# Editing a minibinder against a bacterial DUF3820 family protein

The target was a bacterial protein of the DUF3820 family, possibly a single domain of it. Its binding site was largely helical, with an adjoining loop near the N-terminus.

Target sequence: MQENGLNPQLLKDLVKMQMPFGKYKGRILCDLPVSYLEWFDAKGYPDGKLGMLLQTMHVIKINGLEDLLKPLKR

Starting 89-residue minibinder: SRERVRQLRAIIPKIKRRVKLYERVERRVKKEFGIPEDEEVGDDEEGRAFVARVDRELERETGVPLKLKDLPFLKMRYRLAQILLKEFQ

The two are predicted to dock like this:
């Protein structure tokens, strides 16, 4: 029984995972335009992990915190 | 991973400053609404009015449509940045 609610893998997924559908299919999530992320914020994020990642990326971008991702990029 | 440590050490204070901005505005609006500082705000009509006011004040101060609903995600990112720093040291 191991409980750790904090996993840095979420941040790592932002720099590796590709958008699976839509206008920017194939684009790395951290490279999605802020306007696209704002559209999701207004209409609702997808359910599940993808929605959580998109919301996280939106929060990072609008708060000017993209530098958080630099240590995770190649 | 010296570069990764340097990058994390640079960003952690920025995240903290942004968290503090949200918290300061939230505290100010709680005081204006007569809500005790340690009381959680519900999702009823009064709670929604409170959140809307905080959002307006965040946007007024920053020029960006920041939302109070994002504060827990920002706090989690602060904690995750600290965990990553430990991993790379």

All structures and binding outcomes here came from computation, and none from experiment. Each candidate was made from, and compared with, the working design, the best sequence at that point. Edits always refer to the binder.

## R18T and D70G

Arg18, in the binder's first helix, hydrogen-bonded to target Asn63, while Asp70, in its third, touched target Val59 near the like-charged Asp41. This form was predicted to grip the target far less tightly. No reliable pose emerged; threonine may have been too short, or glycine may have loosened the helix.

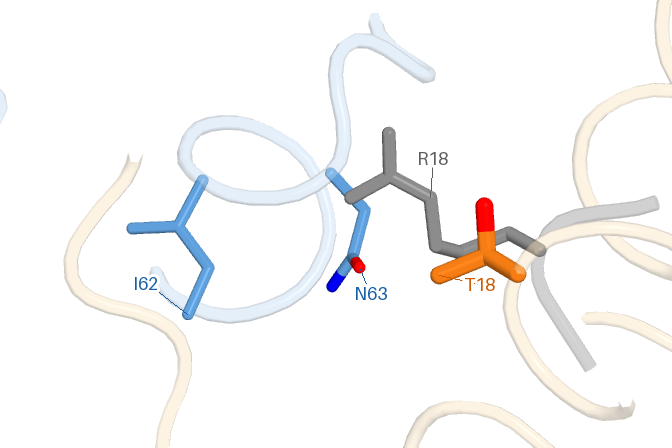
R18T beside target Ile62 and Asn63, with the old side chain gray, the new one orange and target residues blue. The close-ups each come from a single predicted structure, whose polar contacts are dashed; only those that persist from model to model count as bonds in the text.

## L8F and L84F

Binder Leu8 rested on target Pro71, and Leu84 on target Pro8 and Leu72. The sequence containing both phenylalanines bound much more loosely in the prediction. Its placement was uncertain, perhaps because the rings crowded a surface that suited leucine.

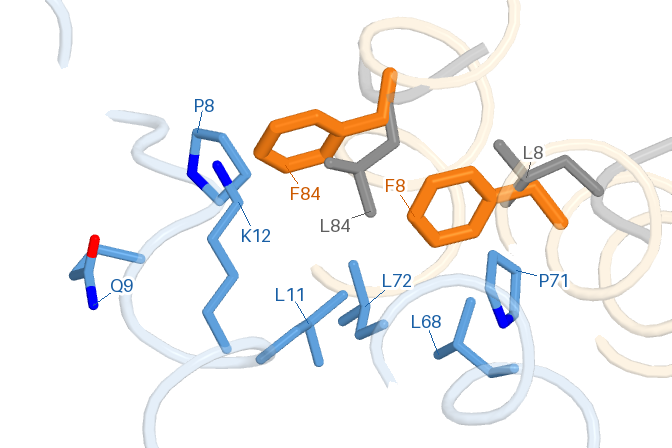
L8F and L84F near target Pro8, Pro71 and Leu72.

## I11A and F73H

Binder Ile11 lay against target Leu65, Asp67 and Leu68, and Phe73 against target Gln55. The modelled interaction suffered greatly, leaving no dependable pose. Both edits reduced hydrophobic surface, a plausible cause.

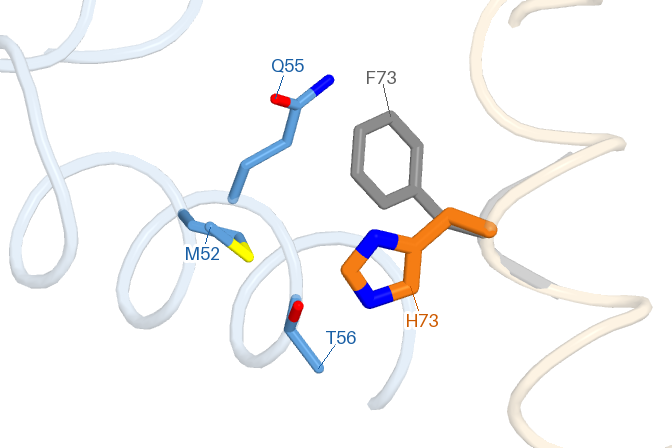
F73H near target Met52, Gln55 and Thr56.

## R4Q, L66Y and D70E

Binder Arg4 hydrogen-bonded to the backbone of target Pro71, Leu66 in a loop touched target Ile62, and Asp70 met target Val59. The predicted advantage lay heavily with the working design. The candidate could not be placed confidently, so no single edit could be blamed.

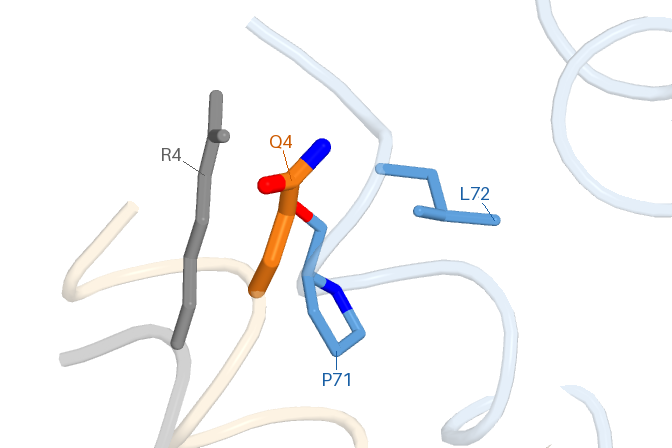
R4Q beside target Pro71 and Leu72.

## R4W and D70M

These edits replaced the same Arg4, at target Pro71, and Asp70, at target Val59. This form was expected to grip less tightly, and its pose was unreliable. Removing a negative charge near target Asp41 was apparently not enough to help, at least alongside a bulky tryptophan.

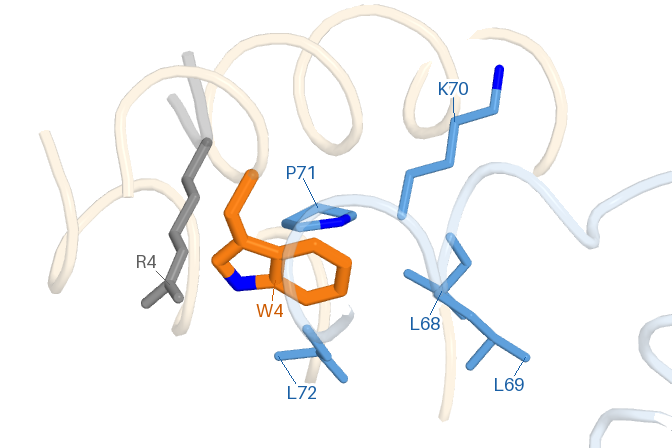
R4W near target Lys70, Pro71 and Leu72.

## R18L, V64Y and L66G

Binder Arg18 bonded to target Asn63; in the loop, Val64 grazed target Ile62 and Leu66 leaned on it. The sequence was computed to bind far more loosely, with no settled pose. Glycine could have cost both packing and loop rigidity, though the edits were not separated.

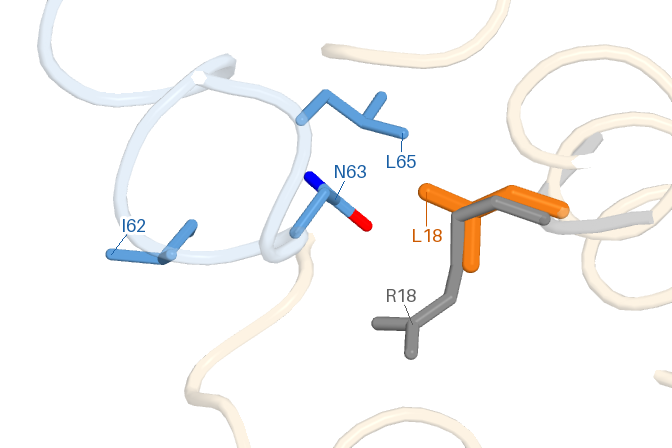
R18L near target Ile62, Asn63 and Leu65.

## Y22E and I83Y

Binder Tyr22 packed against and hydrogen-bonded to target Asn63, while Ile83 touched target Leu6. The predicted interaction suffered severely. No trustworthy pose remained, possibly because glutamate could not reproduce tyrosine's reach and flat surface.

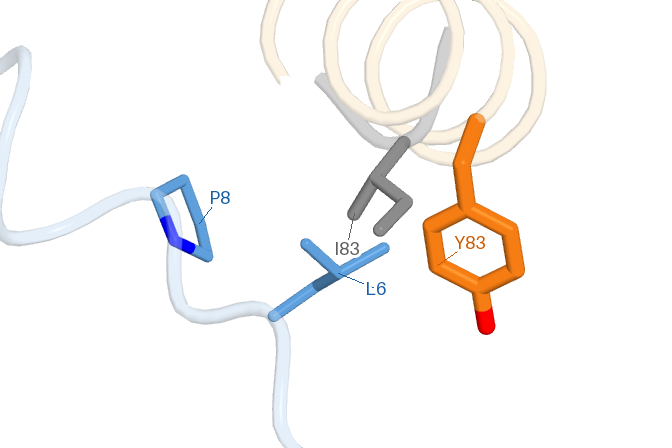
I83Y beside target Leu6 and Pro8.

## R4Q and R28K

Binder Arg4 engaged target Pro71, whereas Arg28 had no steady target contact. The predicted advantage went to the candidate, which became the working design. Gln4 kept the packing and backbone hydrogen bond, so a neutral donor seemed sufficient. Lys28 stayed out of contact, and the contacts did not explain the gain.

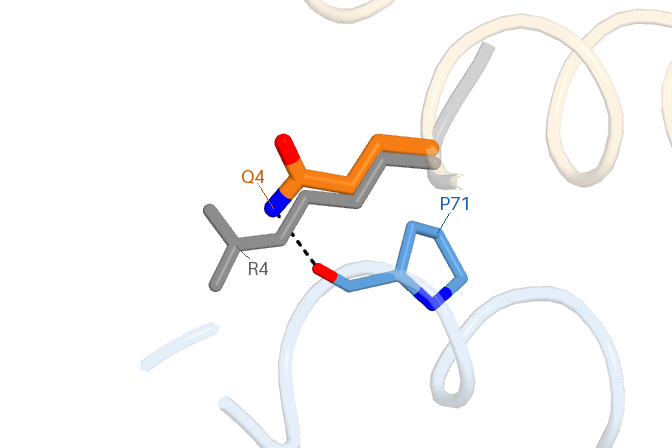
R4Q beside target Pro71.

## F73L, M76L and E87R

Binder Phe73 touched target Gln55 and Val59, Met76 touched target Asn4 and Gly5, and Glu87 formed a salt bridge with target Lys12. This form was predicted to grip about as tightly and was not retained. Its pose differed, however: Leu73 met target Leu11 and Leu72, Leu76 joined a patch including target Ile60, Leu65 and Leu68, and Arg87 merely brushed target Gln55, Val59 and Ile62. New hydrophobic packing may have offset the lost salt bridge.

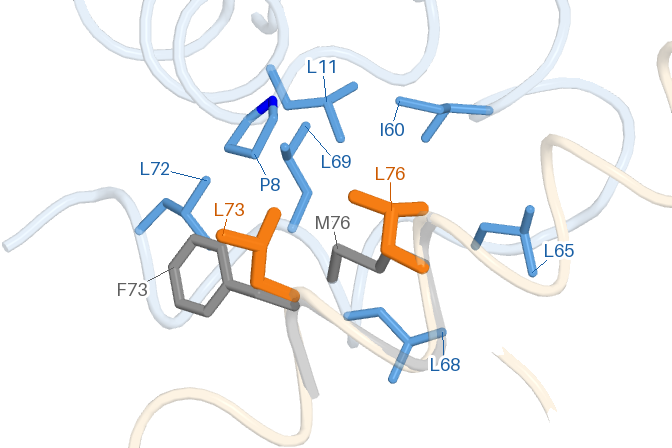
M76L and F73L near target Leu11, Ile60, Leu68 and Leu72, with the old binder laid onto the new pose.

## Y22L and V64K

Binder Tyr22 bonded to target Asn63, and Val64 now packed against target Ile62. The edited sequence bound far more loosely in the model and lacked a credible pose. Leucine could not supply the hydrogen bond, and lysine may have suited the nonpolar contact poorly.

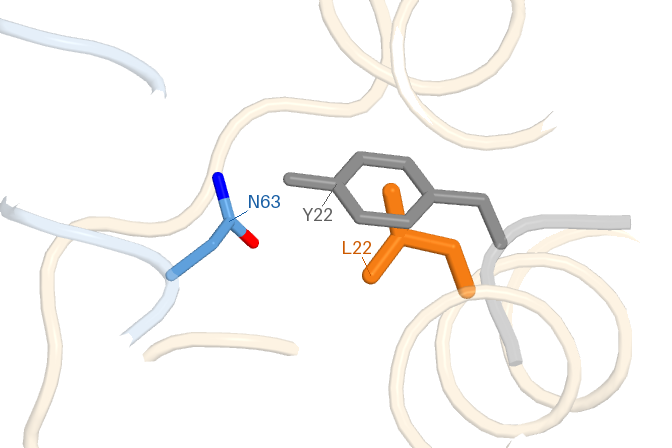
Y22L beside target Asn63.

## L74M and L80F

Binder Leu74 touched target Val59 and Asn63, while Leu80 nestled against target Leu6, Asn7, Pro8 and Leu11. The computed interaction suffered badly. Met74 additionally reached target Leu65, but Phe80 lost target Leu6 and Asn7, and binder Phe73 left target Val59. The rigid ring probably fitted less well than leucine.

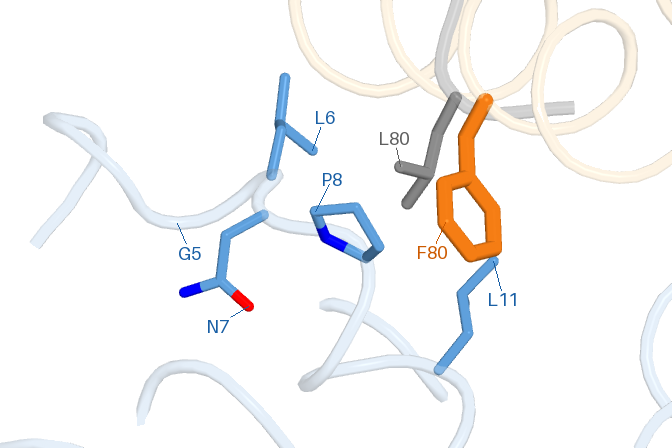
L80F near target Leu6, Asn7, Pro8 and Leu11.

## R18Q and D44T

Binder Arg18 packed on and bonded to target Asn63; Asp44, in a loop, made no lasting contact. Predicted binding favored the candidate, and both edits were carried forward. Gln18 preserved the hydrogen bond and packed against target Leu65, while Thr44 remained off the interface. A neutral amide may have suited this partly nonpolar spot, although its effect was not isolated.

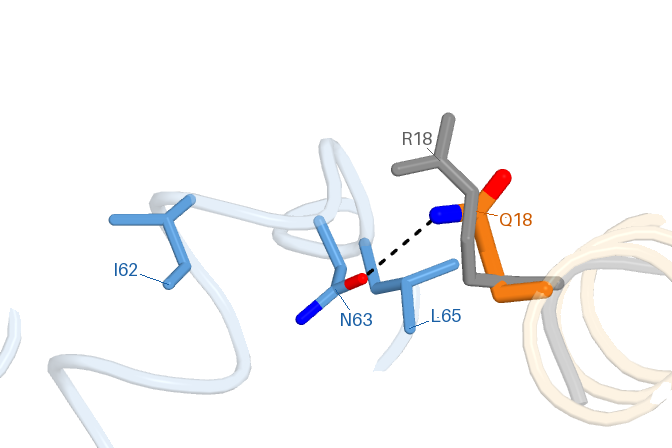
R18Q near target Ile62, Asn63 and Leu65.

## L66Y and D70E

Binder Leu66 rested on target Ile62, and Asp70 on target Val59. This form was predicted to grip far less tightly, again without a dependable pose. The pair had now fared poorly twice; glutamate might have brought its charge closer to target Asp41.

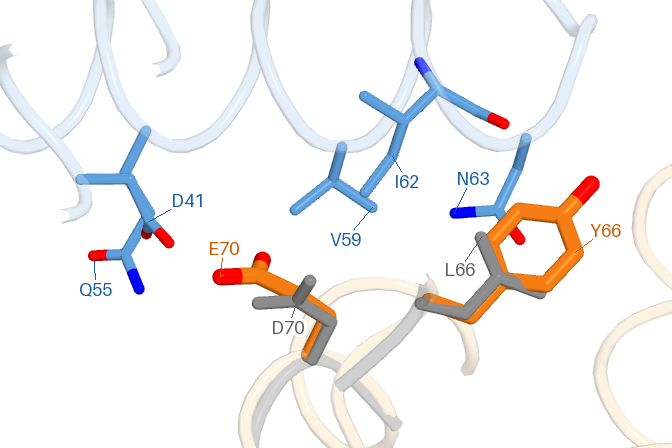
D70E and L66Y near target Asp41, Val59, Ile62 and Asn63.

## K69R and L74M

Binder Lys69 formed a salt bridge with target Asp41, and Leu74 touched target Val59 and Asn63. The sequence was expected to bind more loosely. Arg69 kept the bridge, while Met74 traded target Val59 for Leu65. Both candidates containing Met74 lost ground, suggesting that branched leucine fitted better.

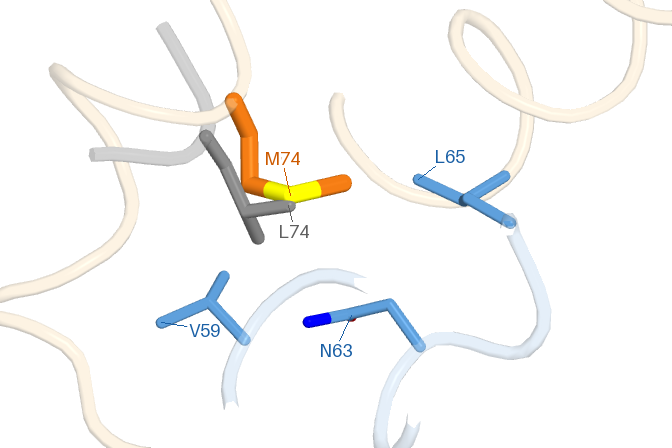
L74M near target Val59, Asn63 and Leu65.

## G42K, L66Y and R77L

Binder Gly42 had no steady contact, Leu66 touched target Ile62, and Arg77 hydrogen-bonded to target Thr56 while lying against Leu68. The predicted interaction benefited greatly, and this candidate became the working design.

Leu77 packed against target Ile60 and Leu68, Tyr66 covered target Ile62 and Asn63, and Lys42 made no steady contact. Binder Met76 gained target Leu10 and Ile83 gained target Pro8, although Lys14 lost its salt bridge to target Asp67 and Tyr22 its packing on target Asn63. Replacing a charge among hydrophobic residues plausibly helped, but credit could not be divided. Tyr66 was evidently acceptable here, casting suspicion on D70E in the earlier pairings.

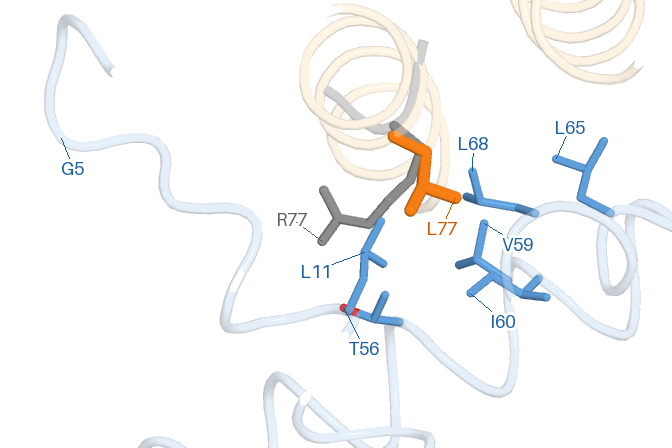
R77L near target Thr56, Ile60 and Leu68.

## R9E and K30R

Neither binder Arg9 nor Lys30 touched the target steadily. The predicted comparison was roughly a tie, so the working design stood. The replacements also stayed clear, which probably explained why even a charge reversal mattered little.

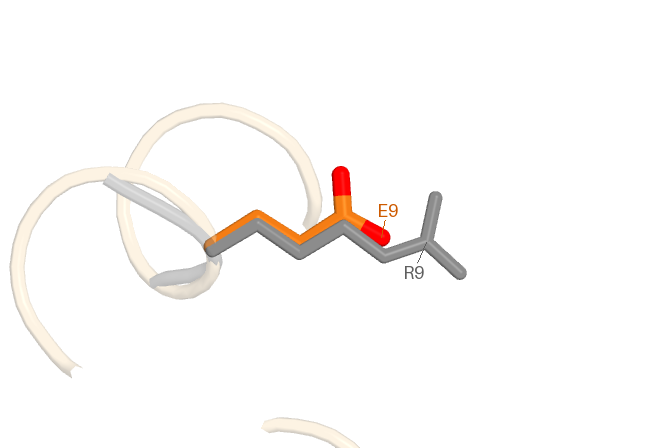
R9E, with no target residue close enough to be drawn.

## Q7I and Q18L

Binder Gln7 lay against target Lys70 and Pro71, and Gln18 bonded to target Asn63. This form gripped about as tightly in the prediction and was set aside. Ile7 added target Asp67, and Leu18 exchanged the hydrogen bond for packing on target Asn63 and Leu65. Binder Lys14 gained a hydrogen bond to the backbone of target Gly64, while Ile15 lost target Leu68. Gains seemingly balanced losses, and the bond from position 18 appeared dispensable here.

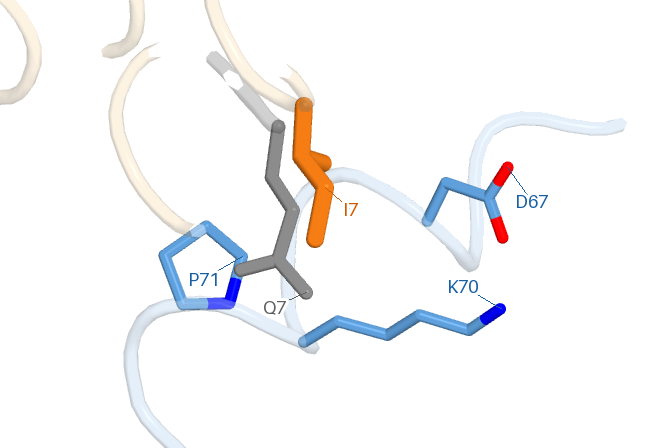
Q7I near target Asp67, Lys70 and Pro71.

## Q4R and F73L

Binder Gln4 bonded to the backbone of target Pro71, and Phe73 touched target Gln55 and Val59. The sequence was computed to bind with essentially unchanged tightness and was not adopted. Arg4 kept only the packing, while Leu73 retained both partners and added target Thr56. An aromatic ring seemed unnecessary at position 73.

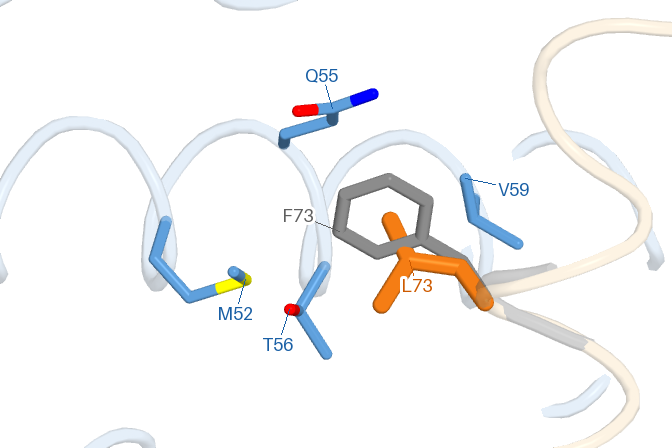
F73L near target Gln55, Thr56 and Val59.

## What the predictions favored

The best design carried R4Q, R18Q, R28K, G42K, D44T, L66Y and R77L. It was predicted to bind far better than the start, with a confidently modelled interface.

Final sequence: SREQVRQLRAIIPKIKRQVKLYERVERKVKKEFGIPEDEEVKDTEEGRAFVARVDRELERETGVPYKLKDLPFLKMLYRLAQILLKEFQ

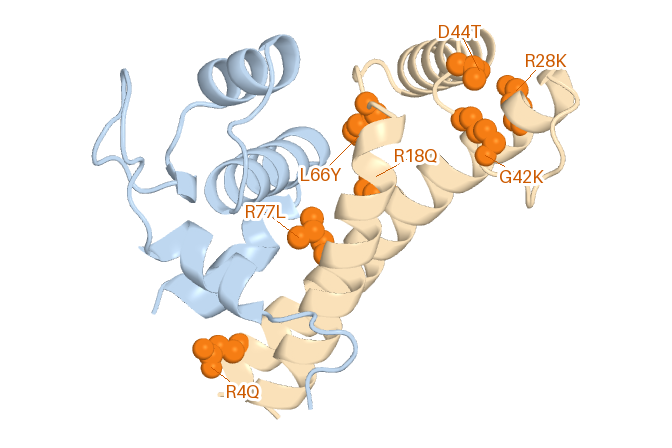
The final complex, with the target pale blue, the binder pale orange and side chains that differ from the start as orange spheres.

The predictions favored a hydrophobic center: binder Ile11, Ile15 and Leu77 around target Ile60, Leu65 and Leu68, with Leu74 on target Val59. Binder Leu8, Leu80 and Leu84 extended this packing to the target's prolines and neighboring leucines. Tyrosine suited binder position 66, over target Ile62, and position 73 accepted phenylalanine or leucine.

Around that center, the favored polar contacts were binder Gln4 to the backbone of target Pro71, Gln18 and Tyr22 to target Asn63, Lys69 to target Asp41, and Glu87 to target Lys12. Positions 4 and 18 tolerated some alternatives, whereas Tyr22 was never replaced without a predicted loss.

The predictions argued against phenylalanine at binder positions 8, 80 and 84, methionine at 74, shrinking Ile11, and replacing Tyr22 or Asp70, despite the latter's like-charged neighbor. Because every candidate combined edits, these preferences remained inferences.